User: My target is coiled-coil domain-containing protein 22: MCGYLLFLPKILHDTKELQKEINSLAGKLDRTFAVTDELVFKDAKRDEAVRKAYKYLAALHENCSQLIQTIEDTGTILREIRDLEEQIENETSKKTLSNLERILGDYRAIKQENVSLLSRSRET

My starting design is this 66-residue minibinder: MSKAEKKKAKAEKRLKKLNKKNKKKPKIMKKALKAFQDVRRGYKAGDKKKTNKALKKYIKLVKMLD

Predicted starting complex, target first:
């Protein structure tokens, strides 16, 4: 029970920390890519090390984009869980209210029957 | 368990898996960027030994993201 109740707050905390790290990293990567383009453009034909550096910088950029998408997916799942929690709470409240209305209806029916029985008793 | 409770349990399991997978990647990416800066500095200095050493480290780190 306690471990289960701490599950979502921990993931929410971890997700917020990941978002901070990714935002910082995306900025650094965008700047690095911008500064590096001129170096790679001029020397890529001549130097294997420059070609490899460019190839794997592009791969790193793609991996960063995929991680950003995965963080967005995490946010979407968190929203889905929140929506399902609301749905579950609404279903529970509606069931409770329906039970109370049934009990009140039964009470009113018994009360009306008693009134009816009293009236018949007084006639006889 | 209701249908909504089953859906919630599935979403929570998927979220846990994604969180575990994602936690390590930013640290690896930060290390890769630092290694890439070492490649740039070595190349600008004309130091081929430093450049190639940094390039090997950089490539290894980027491959760890797969």
């Amino acid at each position: 029970m306690c471990g289960y109740l701490l599950f979502l707050p921990k993931i929410l905390h971890d997700t917020k920390e990941l978002q901070k790290e990714i935002n910082s990293l995306a900025g650094k990567l965008d700047r690095t890519f911008a500064v590096t383009d001129e170096l790679v453009f001029k020397d890529a034909k001549r130097d294997e090390a420059v070609r490899k550096a460019y190839k794997y910088l592009a791969a790193l950029h793609e991996n960063c984009s995929q991680l950003i998408q995965t963080i967005e997916d995490t946010g979407t799942i968190l929203r889905e869980i929140r929506d399902l929690e609301e749905q579950i709470e609404n279903e529970t409240s509606k069931k409770t209210l329906s039970n109370l209305e049934r009990i009140l209806g039964d009470y009113r029916a018994i009360k009306q029957e008693n009134v009816s029985l009293l009236s018949r008793s007084r006639e006889t | 368990m209701s249908k909504a409770e089953k859906k919630k349990a599935k979403a929570e399991k998927r979220l846990k898996k994604l969180n575990k997978k994602n936690k390590k990647k930013p640290k690896i990416m930060k290390k890769a960027l630092k290694a890439f800066q070492d490649v740039r500095r070595g190349y600008k200095a004309g130091d081929k030994k430093k450049t190639n050493k940094a390039l090997k480290k950089y490539i290894k780190l980027v491959k760890m993201l797969d």

How does it sit on the target?

Reply: Every structure and outcome here is a computed prediction, not an experimental measurement. The binder's long first helix runs from the target's Ile88 and Ile81, past its Leu67 and Leu60, to its Val50. The second helix lies against the target's Ala49 and Tyr56.

User: Is asparagine 22 to tyrosine with glutamine 37 to asparagine something I'd regret ordering, binding-wise?

Reply: Not really; predicted binding is unchanged. Tyr22 meets the target's Leu67 and Thr70 just as asparagine does, while the shorter Asn37 loses a hydrogen bond to target Thr32. The starting design remains the incumbent, the best so far and the base for the next mutant.

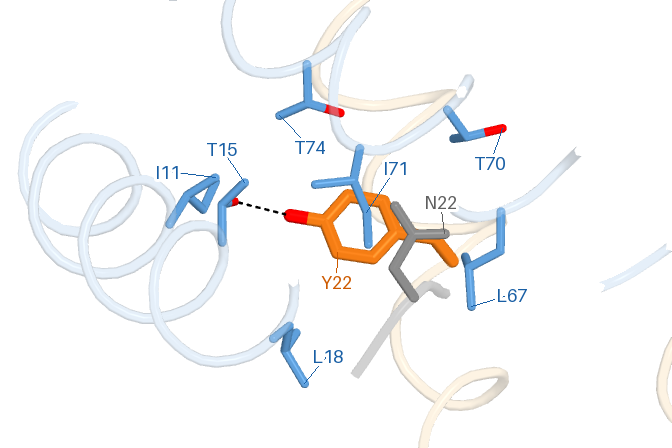
Asparagine 22 (gray) to tyrosine (orange), with target residues including Leu67 and Thr70 in blue. In every panel, a dashed line is a polar contact in that particular model; the text follows the consensus of the predictions, so the two can differ.

User: Can you tell me whether lysine 7 to glutamate with lysine 23 to arginine improves or worsens binding?

Reply: Neither; the prediction looks neutral. Position 7 touches target Leu84 with either charge. Arg23 keeps lysine's salt bridge to target Asp14, and also its proximity to the positively charged target Lys10. Neither mutation is kept.

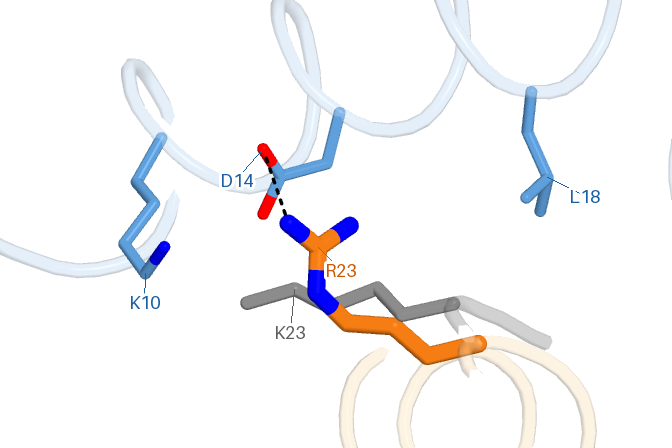
Lysine 23 to arginine, with the target's Lys10, Asp14 and Leu18.

User: Predict the consequence of leucine 15 to methionine and asparagine 19 to glutamate for target engagement.

Reply: Probably no change in modelled engagement. Met15, also hydrophobic, takes over leucine's place against the target's Ile11, Thr74, Ile77 and Leu78. Glu19 leaves target Ile11 and puts negative charge near target Asp14, which loses its salt bridge to binder Lys23. The incumbent stays.

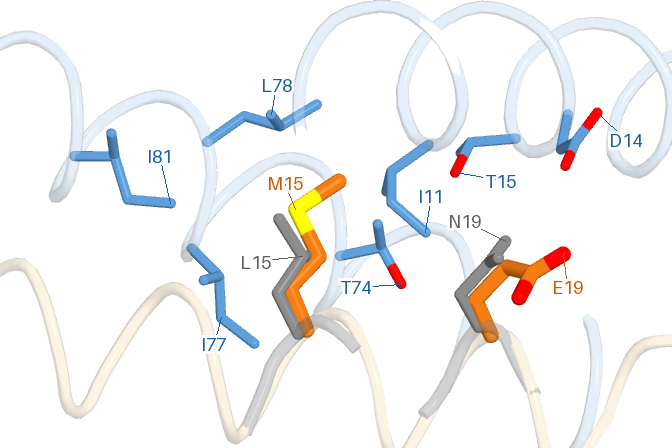
Leucine 15 to methionine and asparagine 19 to glutamate, with the target's Ile11, Asp14 and Leu78.

User: What's the verdict on alanine 4 to glycine, leucine 15 to tyrosine and leucine 55 to arginine?

Reply: Unfavourable, with weaker predicted binding. Gly4 largely gives up alanine's packing against the target's Gln87 and Ile88, and Tyr15 loses target Ile77. Arg55 loses target Ala53 and brings positive charge near target Lys52. Lost packing and repulsion may both contribute, and the mutant is dropped.

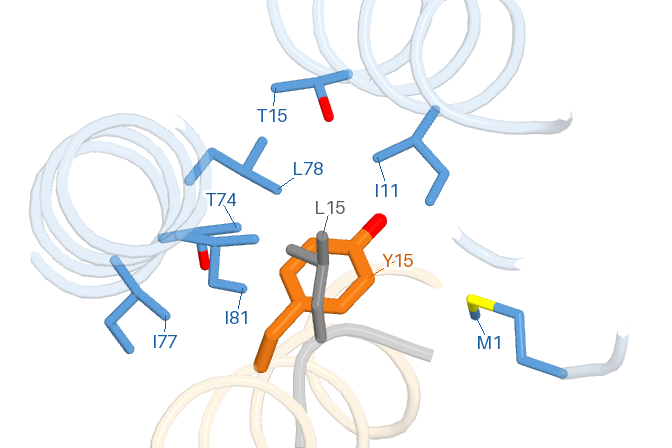
Leucine 15 to tyrosine, with the target's Ile11, Thr74, Ile77 and Leu78.

User: What would you expect if glutamate 12 to aspartate and leucine 15 to phenylalanine were tested against the target?

Reply: Expect roughly unchanged binding. Asp12 touches target Tyr4 without glutamate's hydrogen bond and loses target Phe7 and Ile81, but avoids the like charge of target Glu85. Phe15 loses target Ile77, as tyrosine does, so that contact seems dispensable. The incumbent stands.

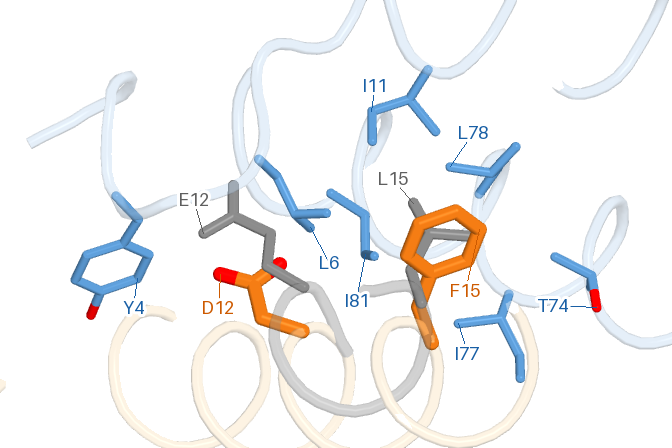
Glutamate 12 to aspartate and leucine 15 to phenylalanine, with the target's Tyr4, Ile11 and Leu78.

User: Would I regret ordering glutamate 5 to lysine, leucine 15 to valine and alanine 32 to glycine?

Reply: Not really; computed binding is about the same. Lys5 still rests on target Ile88, and the smaller Val15 reaches all of leucine's partners. Gly32, lacking alanine's methyl group, only grazes target Leu60. Nothing carries forward.

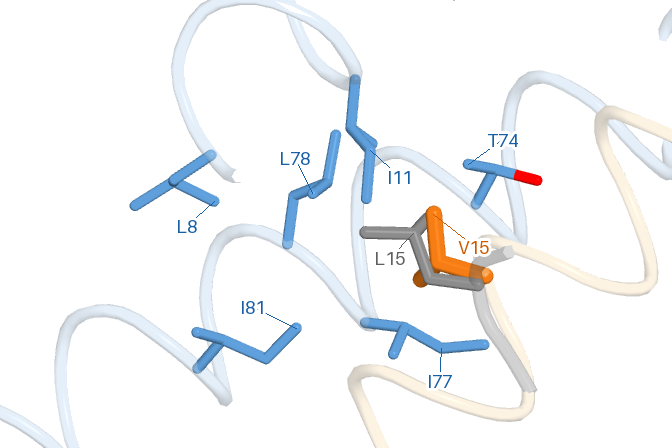
Leucine 15 to valine, with the target's Ile11, Thr74, Ile77 and Leu78.

User: Does asparagine 19 to alanine with tyrosine 43 to arginine improve or worsen binding?

Reply: Neither, by prediction. Ala19 loses touch with target Ile11. Arg43 replaces tyrosine's hydrogen bond to target Asp43 with salt bridges to the target's Asp43 and Asp47. A positive side chain suits that acidic patch, yet the pair brings no net gain and is set aside.

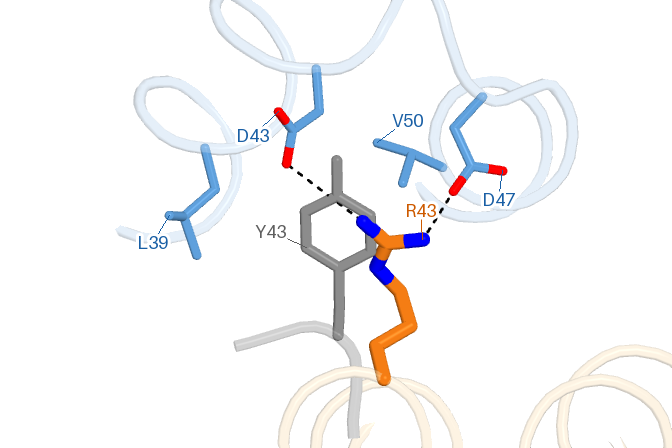
Tyrosine 43 to arginine, with the target's Asp43, Asp47 and Val50.

User: Predict what lysine 8 to proline and leucine 55 to isoleucine do to target engagement.

Reply: Weaker engagement is predicted. Pro8 loses the salt bridge to target Glu85 and the contact with target Ile81, and may strain the helix. Ile55 keeps target Ala49 but no longer reaches target Lys52 or Ala53. Either mutation could be responsible, and neither is kept.

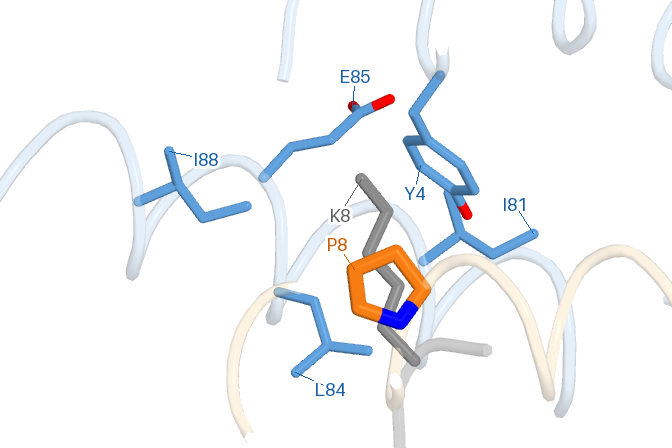
Lysine 8 to proline, with the target's Ile81, Leu84, Glu85 and Ile88.

User: What's the verdict on alanine 32 to methionine with tyrosine 58 to phenylalanine?

Reply: Unfavourable: modelled binding weakens. Met32 still touches target Leu60, although binder Met29 no longer does. Phe58 lies against the target's Tyr56 and Leu57 but has no hydroxyl to hydrogen-bond to their backbone. That loss is a plausible cause, as is crowding by methionine. The incumbent stays.

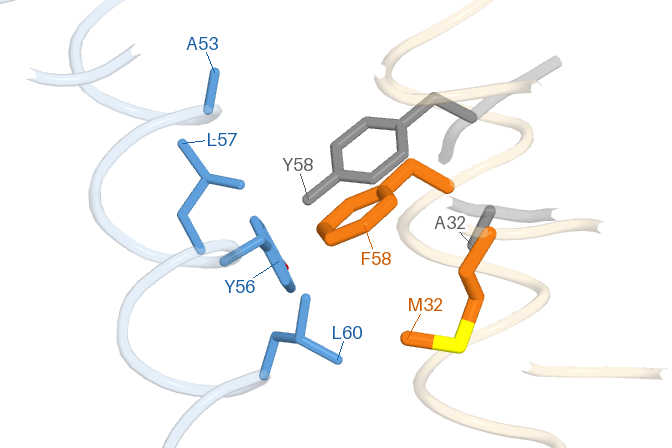
Alanine 32 to methionine and tyrosine 58 to phenylalanine, with the target's Tyr56, Leu57 and Leu60.

User: What would you expect from lysine 8 to tyrosine, glutamine 37 to leucine and arginine 40 to isoleucine?

Reply: Expect much the same binding. Tyr8 trades the salt bridge to target Glu85 for a hydrogen bond and adds contact with target Tyr4. Leu37 cannot keep the hydrogen bond to target Thr32. Ile40 settles against the target's Leu39 and Val50, whereas arginine only skims the surface. Gains and losses may cancel, and the incumbent holds.

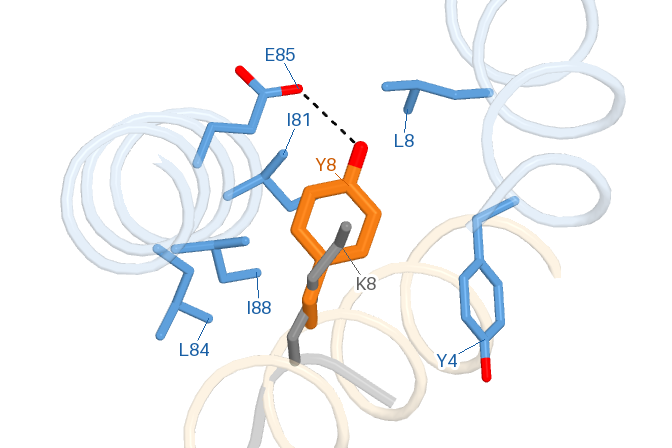
Lysine 8 to tyrosine, with the target's Tyr4, Ile81 and Glu85.

User: Would I regret ordering serine 2 to asparagine, lysine 16 to valine and phenylalanine 36 to asparagine?

Reply: No, it improves predicted binding. Asn2 hydrogen-bonds to target Glu91, which serine hardly reaches, and position 16 shifts from target Phe7 to Tyr4. Asn36 gives up phenylalanine's contact with target Leu57 but hydrogen-bonds to the target's Thr36 and Ala53 backbone. An amide may suit this partly polar spot, though no mutation can be credited alone. This mutant becomes the incumbent.

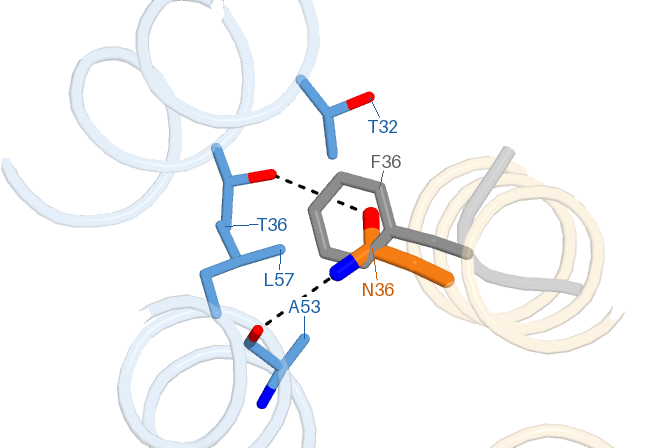
Phenylalanine 36 to asparagine, with the target's Thr32, Thr36, Ala53 and Leu57.

User: Can you tell me whether glutamate 5 to arginine, leucine 15 to asparagine and tyrosine 58 to lysine improve or worsen binding?

Reply: They worsen predicted binding greatly. Arg5 keeps target Ile88. Asn15 hydrogen-bonds to target Thr15 but loses target Thr74 and Leu78. Lys58 retains the incumbent's hydrogen bond to the target's Ala53 backbone and loses the one to Leu57. A polar group in a hydrophobic patch and a charge replacing a packed ring could both be costly. The mutant is discarded.

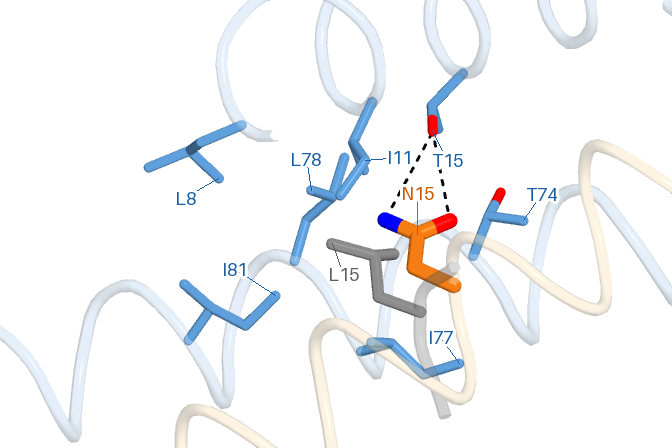
Leucine 15 to asparagine, with the target's Ile11, Thr15, Thr74 and Leu78.

User: Predict the consequence of lysine 8 to tyrosine with proline 26 to isoleucine.

Reply: Probably stronger engagement, as modelled. Tyr8 again reaches target Tyr4 and hydrogen-bonds to target Glu85. Ile26 exchanges proline's contact with target Leu18 for the target's Ile22 and Leu25, and may steady the helix. Tyr8 also appears in a neutral mutant, which hints that Ile26 matters, but the other mutations differ. Both join the incumbent.

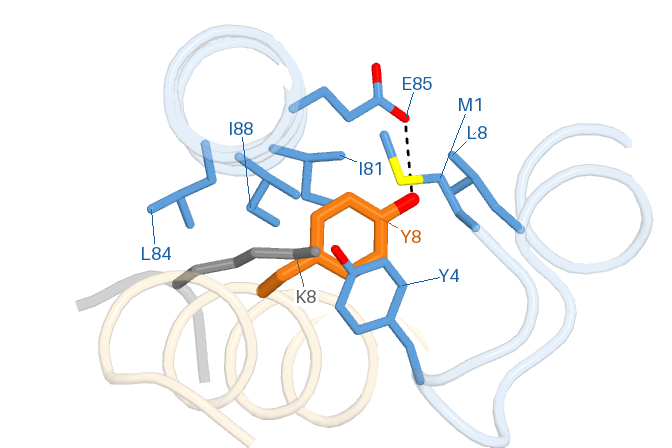
Lysine 8 to tyrosine, with the target's Tyr4, Leu84, Glu85 and Ile88.

User: What's the verdict on alanine 9 to serine with tyrosine 58 to phenylalanine?

Reply: Unfavourable, with weaker computed binding. Ser9 loses only a glancing contact with target Tyr4. Phe58 stays packed but forfeits the hydrogen bonds to the target's Ala53 and Leu57 backbone. Both mutants containing Phe58 fare worse, suggesting that the hydroxyl matters. The incumbent stays.

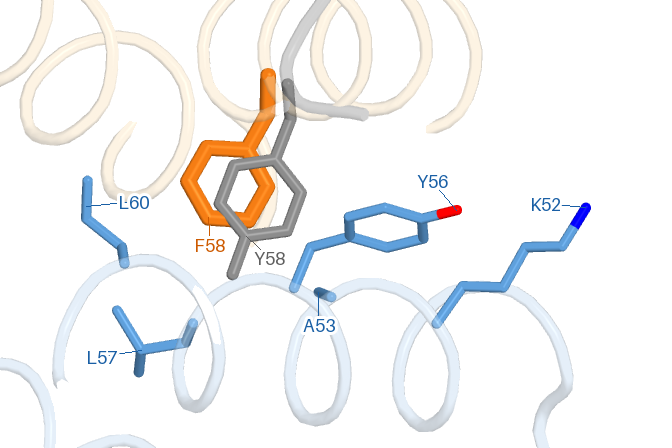
Tyrosine 58 to phenylalanine, with the target's Ala53, Tyr56 and Leu57.

User: What would you expect if lysine 10 to proline and tyrosine 43 to tryptophan were applied?

Reply: Expect roughly unchanged binding. Position 10 has no lasting target contact either way, and the contacts don't explain why the helix tolerates proline there. Trp43 covers the target's Leu39, Asp47 and Val50 as tyrosine does, without the hydrogen bond to the target's Asp43 backbone. Neither is adopted.

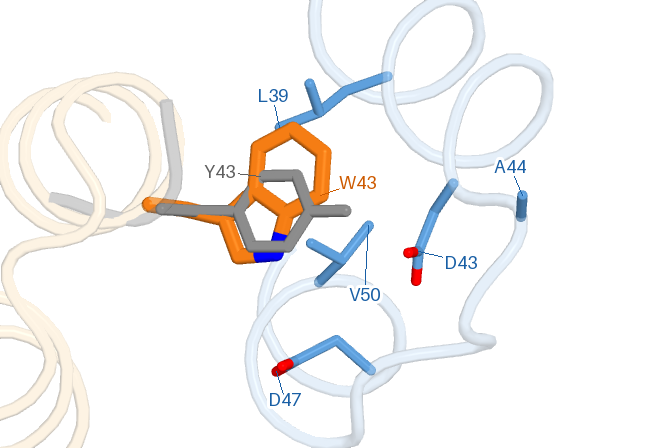
Tyrosine 43 to tryptophan, with the target's Leu39, Asp43 and Val50.

User: Is lysine 27 to arginine, tyrosine 43 to tryptophan and aspartate 66 to glutamine an order I'd regret?

Reply: Not really; predicted binding holds level. Positions 27 and 66 make no steady contact before or after. Trp43 keeps tyrosine's packing and hydrogen-bonds to target Asp47 instead of the Asp43 backbone, apparently an even trade. The incumbent remains.

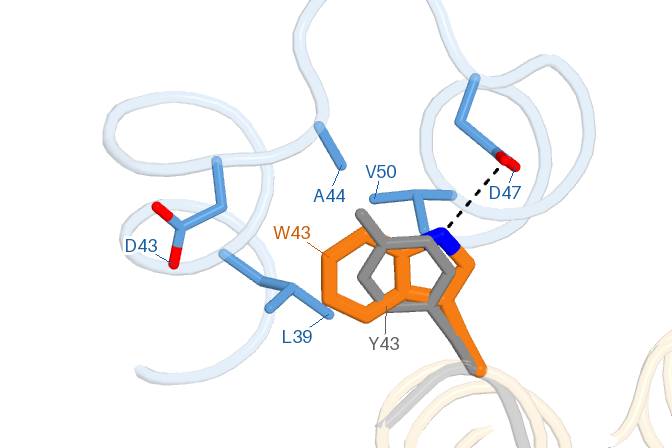
Tyrosine 43 to tryptophan, with the target's Ala44, Asp47 and Val50.

User: Which design comes out best, and what does this target want?

Reply: The best design is: MNKAEKKYAKAEKRLVKLNKKNKKKIKIMKKALKANQDVRRGYKAGDKKKTNKALKKYIKLVKMLD

It carries serine 2 to asparagine, lysine 8 to tyrosine, lysine 16 to valine, proline 26 to isoleucine and phenylalanine 36 to asparagine. It is predicted to bind far better than the start, with a confidently modelled interface.

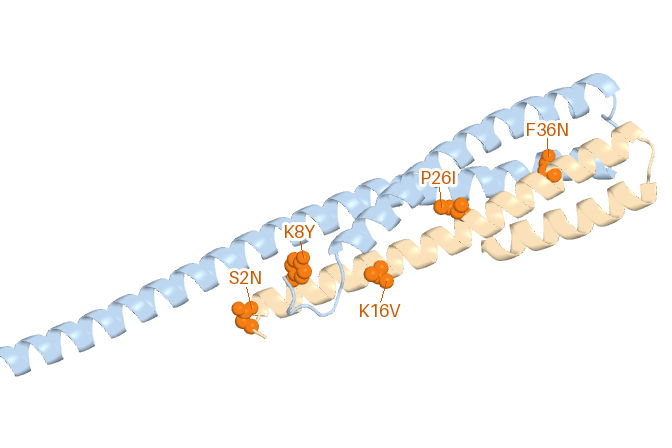
The whole final complex, with the target pale blue, the binder pale orange and side chains that differ from the start as orange spheres.

The predictions favour a long hydrophobic face: binder Leu15 against target Ile11 and Leu78, Ile26 against target Ile22 and Leu25, and the unmutated Met29, Leu33 and Val62 around target Leu60. Position 15 also accepts methionine, valine or phenylalanine.

They also favour hydrogen bonding along that face. The clearest case is binder Tyr58, whose hydroxyl reaches the target backbone. Asn36 by target Thr36, Asn2 by target Glu91 and Tyr8 by target Glu85 fit the pattern, although they, like Val16 and Ile26, are supported only in combination. Binder position 43 takes tyrosine, tryptophan or arginine, and extra salt bridges there bring no evident gain.

The predictions argue against replacing binder Tyr58. More tentatively, since each comes with other mutations, they disfavour asparagine or tyrosine at 15, proline at 8, and arginine or isoleucine in place of Leu55.